# A minibinder against a bacterial DUF3224 domain-containing protein

Target sequence: MTFRTKVTVLIACLGIWHGARANSASDGRESSAVGRSGERTTQMNDVHSVTEIEQSQKAVPSRKTATATITVLDSETHPYDQTVKPELLELRLNEKFSGDWEGESPVRALQVLRDDKSATMVSMQRFRGTVGGLRGTFVLQGSETVENKKIRARWSVVPGSGTDELSGLRGEGGFEGEFGKGSVGTLNYWFE

Starting binder sequence: SYRLKFRRIENDDGDDAVIVADVEPYDPNDPDGLSESNVEFMLEFFGIDPDEFWAELERELAA

Structure prediction before any mutation:
Amino acid sequence: MTFRTKVTVLIACLGIWHGARANSASDGRESSAVGRSGERTTQMNDVHSVTEIEQSQKAVPSRKTATATITVLDSETHPYDQTVKPELLELRLNEKFSGDWEGESPVRALQVLRDDKSATMVSMQRFRGTVGGLRGTFVLQGSETVENKKIRARWSVVPGSGTDELSGLRGEGGFEGEFGKGSVGTLNYWFE
Amino acid sequence: SYRLKFRRIENDDGDDAVIVADVEPYDPNDPDGLSESNVEFMLEFFGIDPDEFWAELERELAA
């Protein structure tokens, strides 16, 4: 391999995401994907046999919850204004989701980074994979904060961005994580 | 200031990972370069000890 002027530093990361893995893998998976009797909406709403129109019913859309562990596969940081503080940067990442949603997601984020290492960000990302067993793509817009080495994020599904089995997808959620320990994301979603 | 990419490489057995940092030596007048503080922000995000990173980088530059 030829590095023009690059130096490669290798750092081993052995199991540092243990906290996020433990929580996301087991909990949100099926608590919202109920069997037939629960139909979720039977005692509160119409029965599910109002049928192929569940998304058009509007009364109380069936909301489901999907939880996943989020791993950063790669990242690049591109400052675009360091002439004054706080600094402005663009982040380019690729993320992997594992759990109730499984897939990959390219991310572009704009970051305001303060001297105390707190940060404010906005992001756009396309997810490609499965959510609750349904295959397709969609776009999340996000806002994120970093304080005290903890990141918090809120997401919403960009309306009209869903494809294939995820057509009509709507949702909101977010993630929380600590630096070095990974992140667990949750999406409360429904279909229009 | 630096230009930097991080890549995660999983081991054959699956659970372990190596973080690769591709670092370009930097022109101090390059407005697109990262400060040490910015580099350390990303190192901490990945759970990398900054002192270990800088020591390893120094060894690589001397080679």

The site consists mainly of strands. The binder's first strand pairs with the target at Leu73 and Ser75, and its second runs along target Val7 to Cys13. Its first helix lies against target Leu113, Lys117 and Phe179, and its second covers target Val7 and Val9.

All structures here are modelled, and each outcome is inferred from how the model rates the interface, not from measurement. Every trial makes swaps in the baseline, the best binder so far. Swapped residues belong to the binder, and the residues they touch belong to the target.

## The paired strands and their surroundings

Trial 1 combines F6L, E24I, F53Q and L57A. Phe6 makes a backbone hydrogen bond with Ser75, and Glu24 grazes Thr5 and Lys6. In the second helix, Phe53 rests on Val9, and Leu57 on Val7 and Val9. Predicted binding is far weaker, and the model cannot place the binder reliably. Stripping hydrophobic cover from the two valines is a plausible cause, though no swap is tested alone.

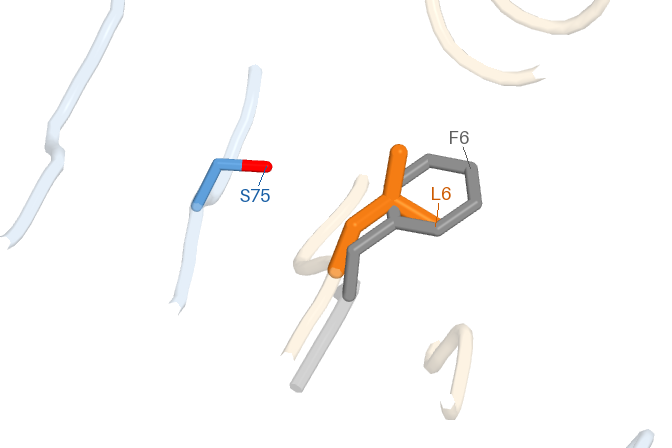
F6L beside target Ser75, with the variant laid onto the earlier pose; the old side chain is gray, the new one orange and target residues blue. These views use one predicted model apiece and draw its polar contacts as dashes; the text counts only contacts that most of the models share.

Trial 2 makes R7K, N11E, I19F and E24D. Arg7 brushes Leu73 and Asp74, Asn11 has no steady partner, and Glu24 only skims the target. Ile19 pairs with the Ile11 backbone and leans on Cys13. The set is predicted to be harmless. Phe19 keeps both contacts, Lys7 meets Asp74, Asp24 forms a salt bridge with Arg4, and Glu11 stays free. Strand pairing uses main-chain atoms, which may explain the tolerance.

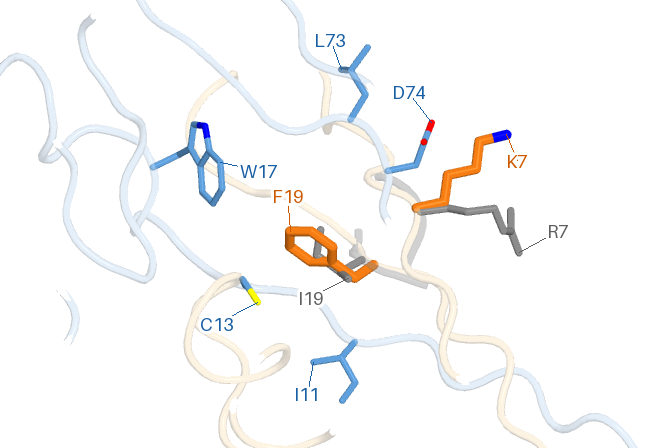
I19F and R7K with target Ile11, Cys13, Leu73 and Asp74.

Trial 3 introduces F6P, D32E, L34H and E56F. Phe6 bonds to Ser75, loop residue Asp32 grazes Pro79, Leu34 lies on Thr77 and Pro79, and Glu56 touches Val9. The variant underperforms in silico, and its pose shifts. His34 keeps its neighbours and adds a bond to the Thr77 backbone, but the other three lose steady contact, as does binder Lys5 with target Glu76. Proline lacks an amide hydrogen and fits strands poorly, making it a likely contributor.

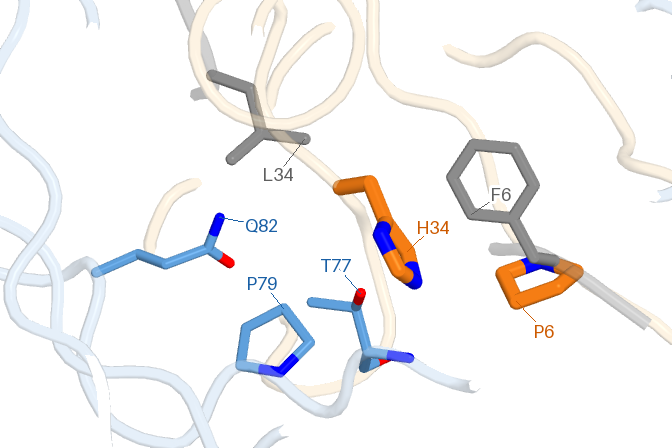
L34H and F6P with target Thr77, Pro79 and Gln82, the old binder laid onto the new pose.

Trial 4 is the single swap P25V, at the end of the second strand, where Pro25 sits against Thr5. It is predicted to stabilize the complex and becomes the baseline. Val25 forms a backbone hydrogen bond with Thr5, and binder Leu61 also reaches that residue. Valine favors strands and supplies the amide hydrogen that proline lacks, so longer pairing probably explains the gain, despite a lost salt bridge between binder Glu40 and target Lys117.

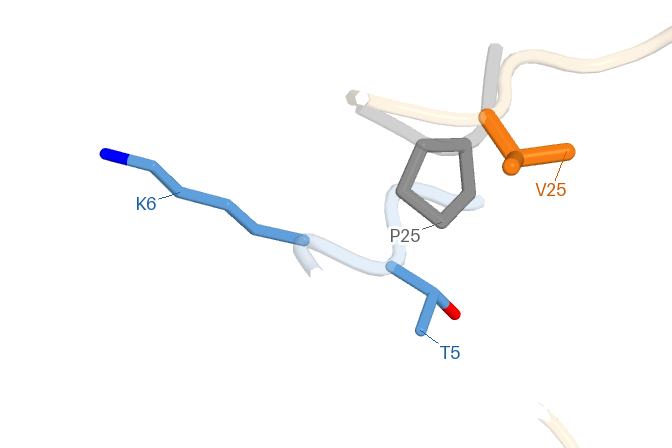
P25V with target Thr5 and Lys6.

## Along the first helix

Trial 5 brings G14L, A21I, L34M and E44M. Gly14 has no steady contact, Ala21 pairs with Val9, Leu34 covers Thr77 and Pro79, and Glu44 forms salt bridges with Lys117 and Lys149. Predicted binding is essentially unchanged, and the baseline stands. Leu14 remains free, Ile21 and Met34 keep the old contacts, and Met44 lies against Lys149 and Phe179. Nonpolar packing may make up for the missing salt bridges.

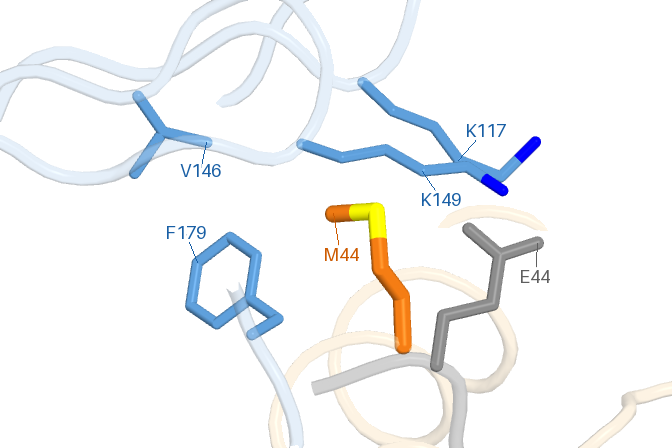
E44M with target Lys117, Val146, Lys149 and Phe179.

Trial 6 tests F46M, in a helix residue that rests on Val72. The swap is neutral by the score and is not kept. Met46 touches the same valine, while binder Met42 gains contact with target Thr77. A flexible hydrophobic chain apparently serves as well as a ring.

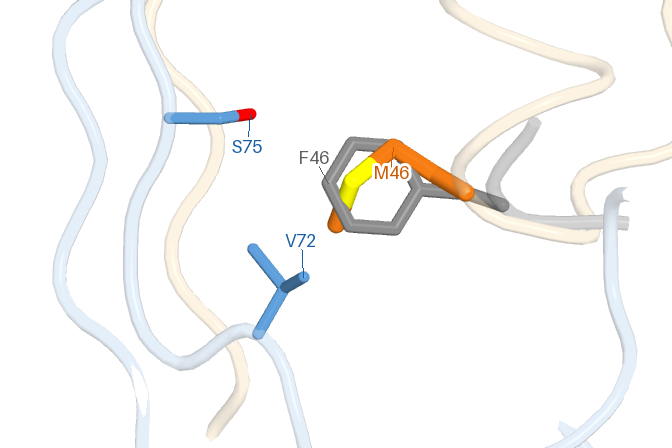
F46M with target Val72 and Ser75.

Trial 7 joins F6L, R7K, V18I and N38Q. Phe6 pairs with Ser75, Arg7 lies on Asp74, Val18 touches Leu10, and Asn38 hydrogen-bonds to Glu87. The variant is superior by the score, and all four swaps enter the baseline. The three strand positions keep their partners, while the longer Gln38 bonds to Gln82 and reaches Leu113. Elsewhere, binder Asp15, Asp30 and Glu40 gain polar contacts with target Gly15, Thr2 and Lys117, respectively. Glutamine's reach may help, but the credit cannot be divided. Evidently F6L need not be harmful, despite its presence in trial 1.

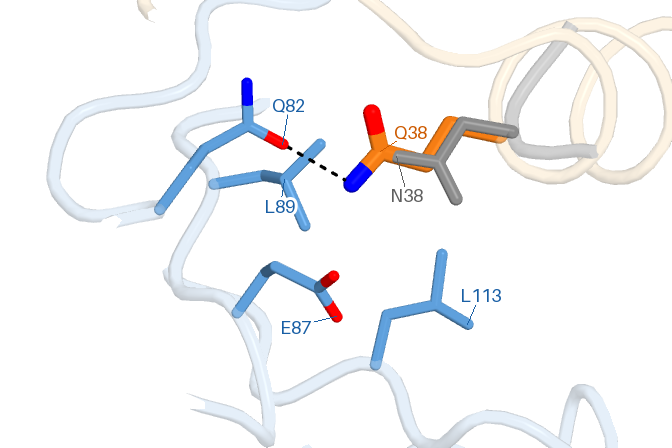
N38Q with target Gln82, Glu87, Leu89 and Leu113.

## The strands and the loop between them

Trial 8 applies L6F, R8P, I19P and E40P. Leu6, Arg8 and Ile19 make backbone bonds with Ser75, Leu73 and Ile11, respectively, and Glu40 forms a salt bridge with Lys117. The set is predicted to destabilize the complex severely, leaving no dependable pose. Position 6 merely reverts to its starting residue, so the prolines are the likelier culprits: two interrupt paired strands, and the third may distort the helix.

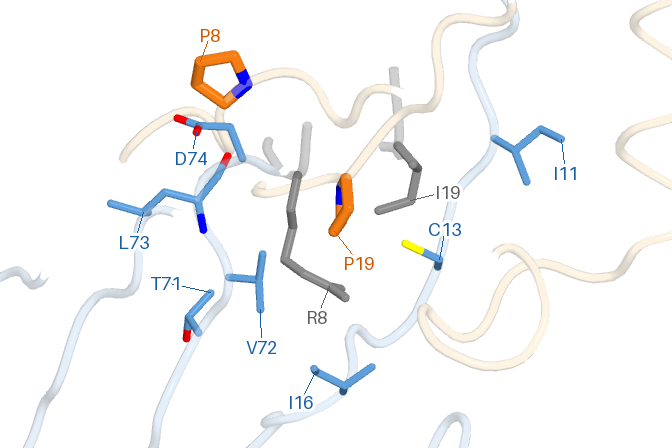
I19P and R8P with target Ile11, Cys13, Val72 and Leu73.

Trial 9 comprises K5L, G14Y, A21Y and L57F. Lys5 lies against Glu76, Gly14 is free, Ala21 pairs with Val9, and Leu57 covers Val7 and Val9. Predicted binding is weaker. Leu5 still touches Glu76, and Tyr14 finds no partner. Tyr21 adds packing on Val9 and Ile11, while Phe57 retains only Val7. The bonds from binder Asp15 and Asp30 disappear. Two new rings near Val9 may crowd each other, though the contacts do not settle the cause.

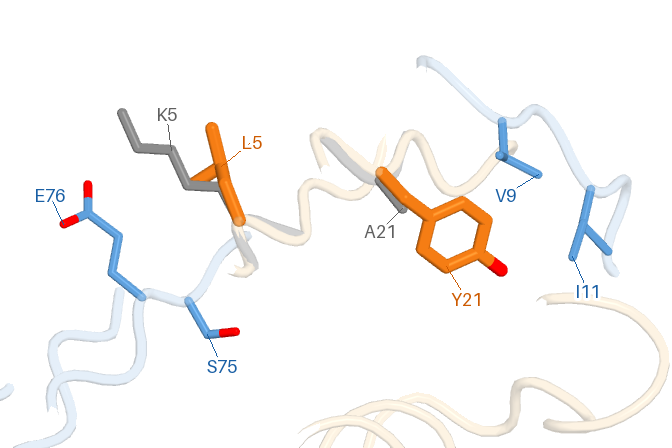
A21Y and K5L with target Val9, Ile11, Ser75 and Glu76.

Trial 10 makes D15A in the loop between the strands, where Asp15 has a backbone bond with Gly15. The swap is predicted to be harmless, without displacing the baseline. Ala15 only grazes Gly15, and binder Glu24 gains a salt bridge with target Lys6. The loop's bond seems dispensable.

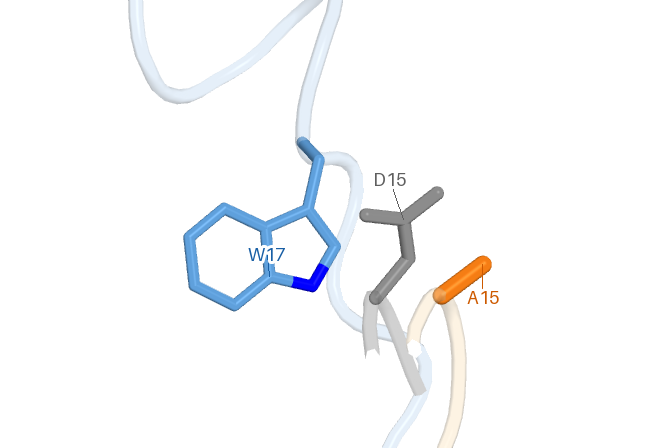
D15A near target Trp17.

## Side chains on the helices and strands

Trial 11 examines F45H in the first helix. Phe45 touches Val72 and Phe179, and its backbone bonds with Gly180. In silico, the variant draws level with the baseline, which stays. His45 keeps only the Phe179 contact, suggesting that the other two bring little net benefit.

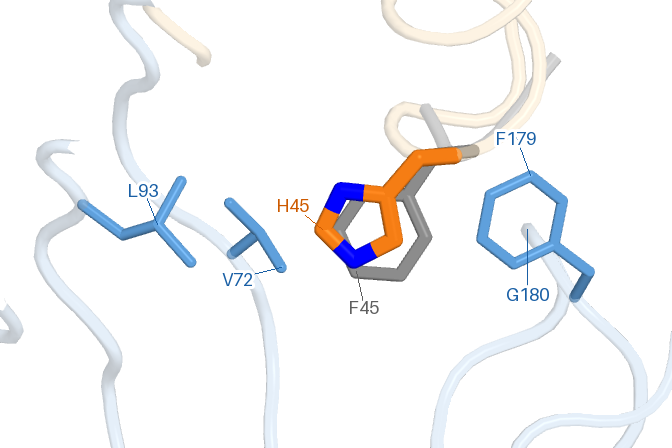
F45H with target Val72, Leu93, Phe179 and Gly180.

Trial 12 places K7F in the first strand, where Lys7 rests against Asp74. The score barely moves. Phe7 lies on the same aspartate, and binder Lys5 regains a salt bridge with target Glu76. Despite the acidic neighbour, position 7 does not appear to need a positive charge.

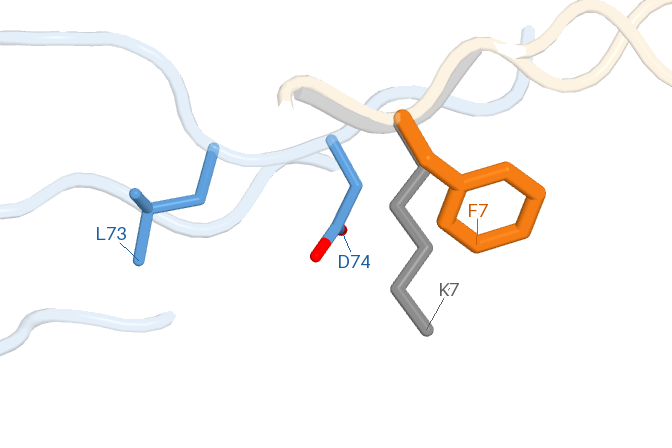
K7F with target Leu73 and Asp74.

Trial 13 groups L6V, D30Q, L34E and E44K. Leu6 pairs with Ser75, Asp30 bonds to Thr2, Leu34 covers Thr77 and Pro79, and Glu44 engages Lys117 and Lys149. The variant is far inferior by the score, with no trustworthy placement on the target. Lys44 would face two like charges, and Glu34 would put a charge on a largely nonpolar contact. Either could be costly, whereas uncharged methionine was tolerated at both positions in trial 5.

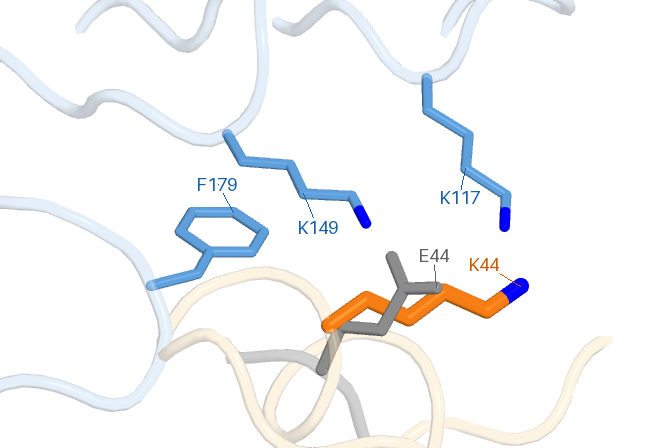
E44K with target Lys117, Lys149 and Phe179, the variant laid onto the earlier pose.

Trial 14 tries V23M, where Val23 pairs with the Val7 backbone. Predicted binding holds steady, and the swap is set aside. Met23 preserves the pairing, which presumably matters more than side-chain shape. The bond from binder Asp30 to target Thr2 lapses at no evident cost.

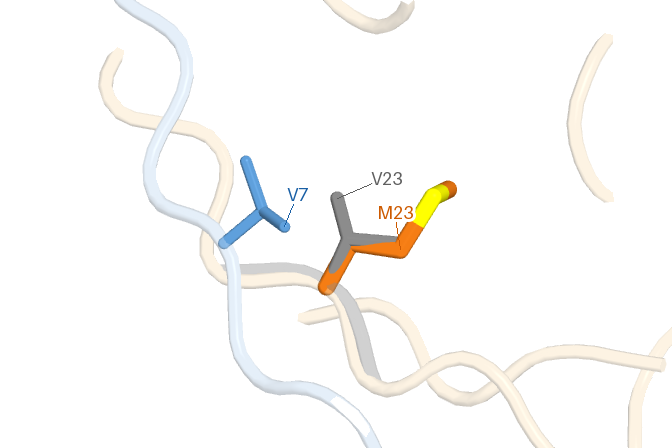
V23M with target Val7.

Trial 15 removes a side chain with F45G. Phe45 still contacts Val72, Phe179 and Gly180. The swap is predicted to be helpful and joins the baseline. Gly45 only brushes Phe179 and Gly180, while binder Glu44 moves against target Phe179 and gives up its salt bridge with Lys149. Since histidine made no difference, removing bulk may let the helix settle better, but the contacts alone do not explain the gain.

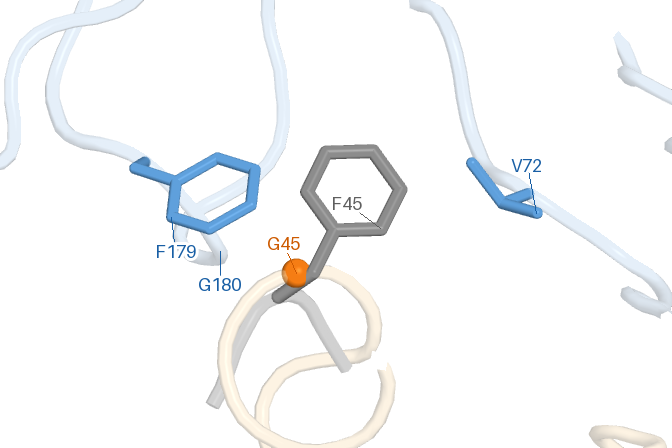
F45G with target Val72, Phe179 and Gly180.

Trial 16 shortens a second-helix residue with E56A, where Glu56 touches Val9. The swap is predicted to be harmless and is not carried forward. Ala56 scarcely reaches Val9, and binder Tyr26 gains a hydrogen bond to target Arg4. A charged side chain probably contributes little against this nonpolar residue.

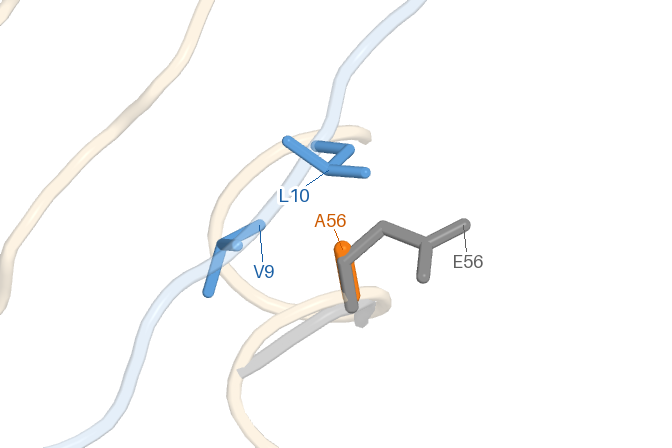
E56A with target Val9 and Leu10.

## What the target asks of a binder

The best design is that of trial 15, which carries F6L, R7K, V18I, P25V, N38Q and F45G. It far outperforms the start in silico, and its interface is modelled with confidence.

Final binder sequence: SYRLKLKRIENDDGDDAIIVADVEVYDPNDPDGLSESQVEFMLEGFGIDPDEFWAELERELAA

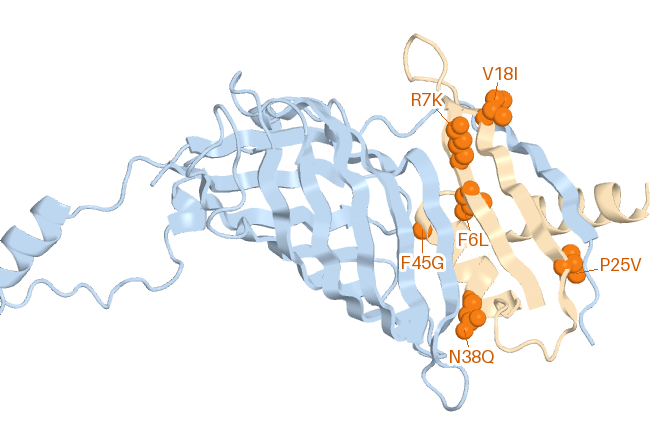
The final complex, with the target pale blue, the binder pale orange and the side chains that differ from the start as orange spheres.

The predictions favor unbroken backbone pairing. Binder positions 6 and 8 pair with target Ser75 and Leu73, and positions 17, 19, 21, 23 and 25 follow target Cys13 back to Thr5. These positions call for strand-compatible residues, notably valine rather than proline at 25. Side-chain identity is flexible at 7, 19 and 23.

Beyond the strands, the favored binder has leucine or methionine at 34, against target Thr77 and Pro79, and hydrophobic residues at 46, 53 and 57, over target Val72, Ile11 and Val9. Binder Phe41, never swapped, fills the patch around target Leu113, Val146 and Phe179. Glutamine at 38 belongs to a favorable set, glutamate or methionine suits 44, and glycine is preferred to either ring tried at 45.

The clearest thing to avoid is proline in the paired strands. On the less certain evidence of grouped swaps, the predictions also disfavor positive charge facing target Lys117 and Lys149, an acid at 34, and either stripping or crowding the hydrophobic cover over target Val7 and Val9.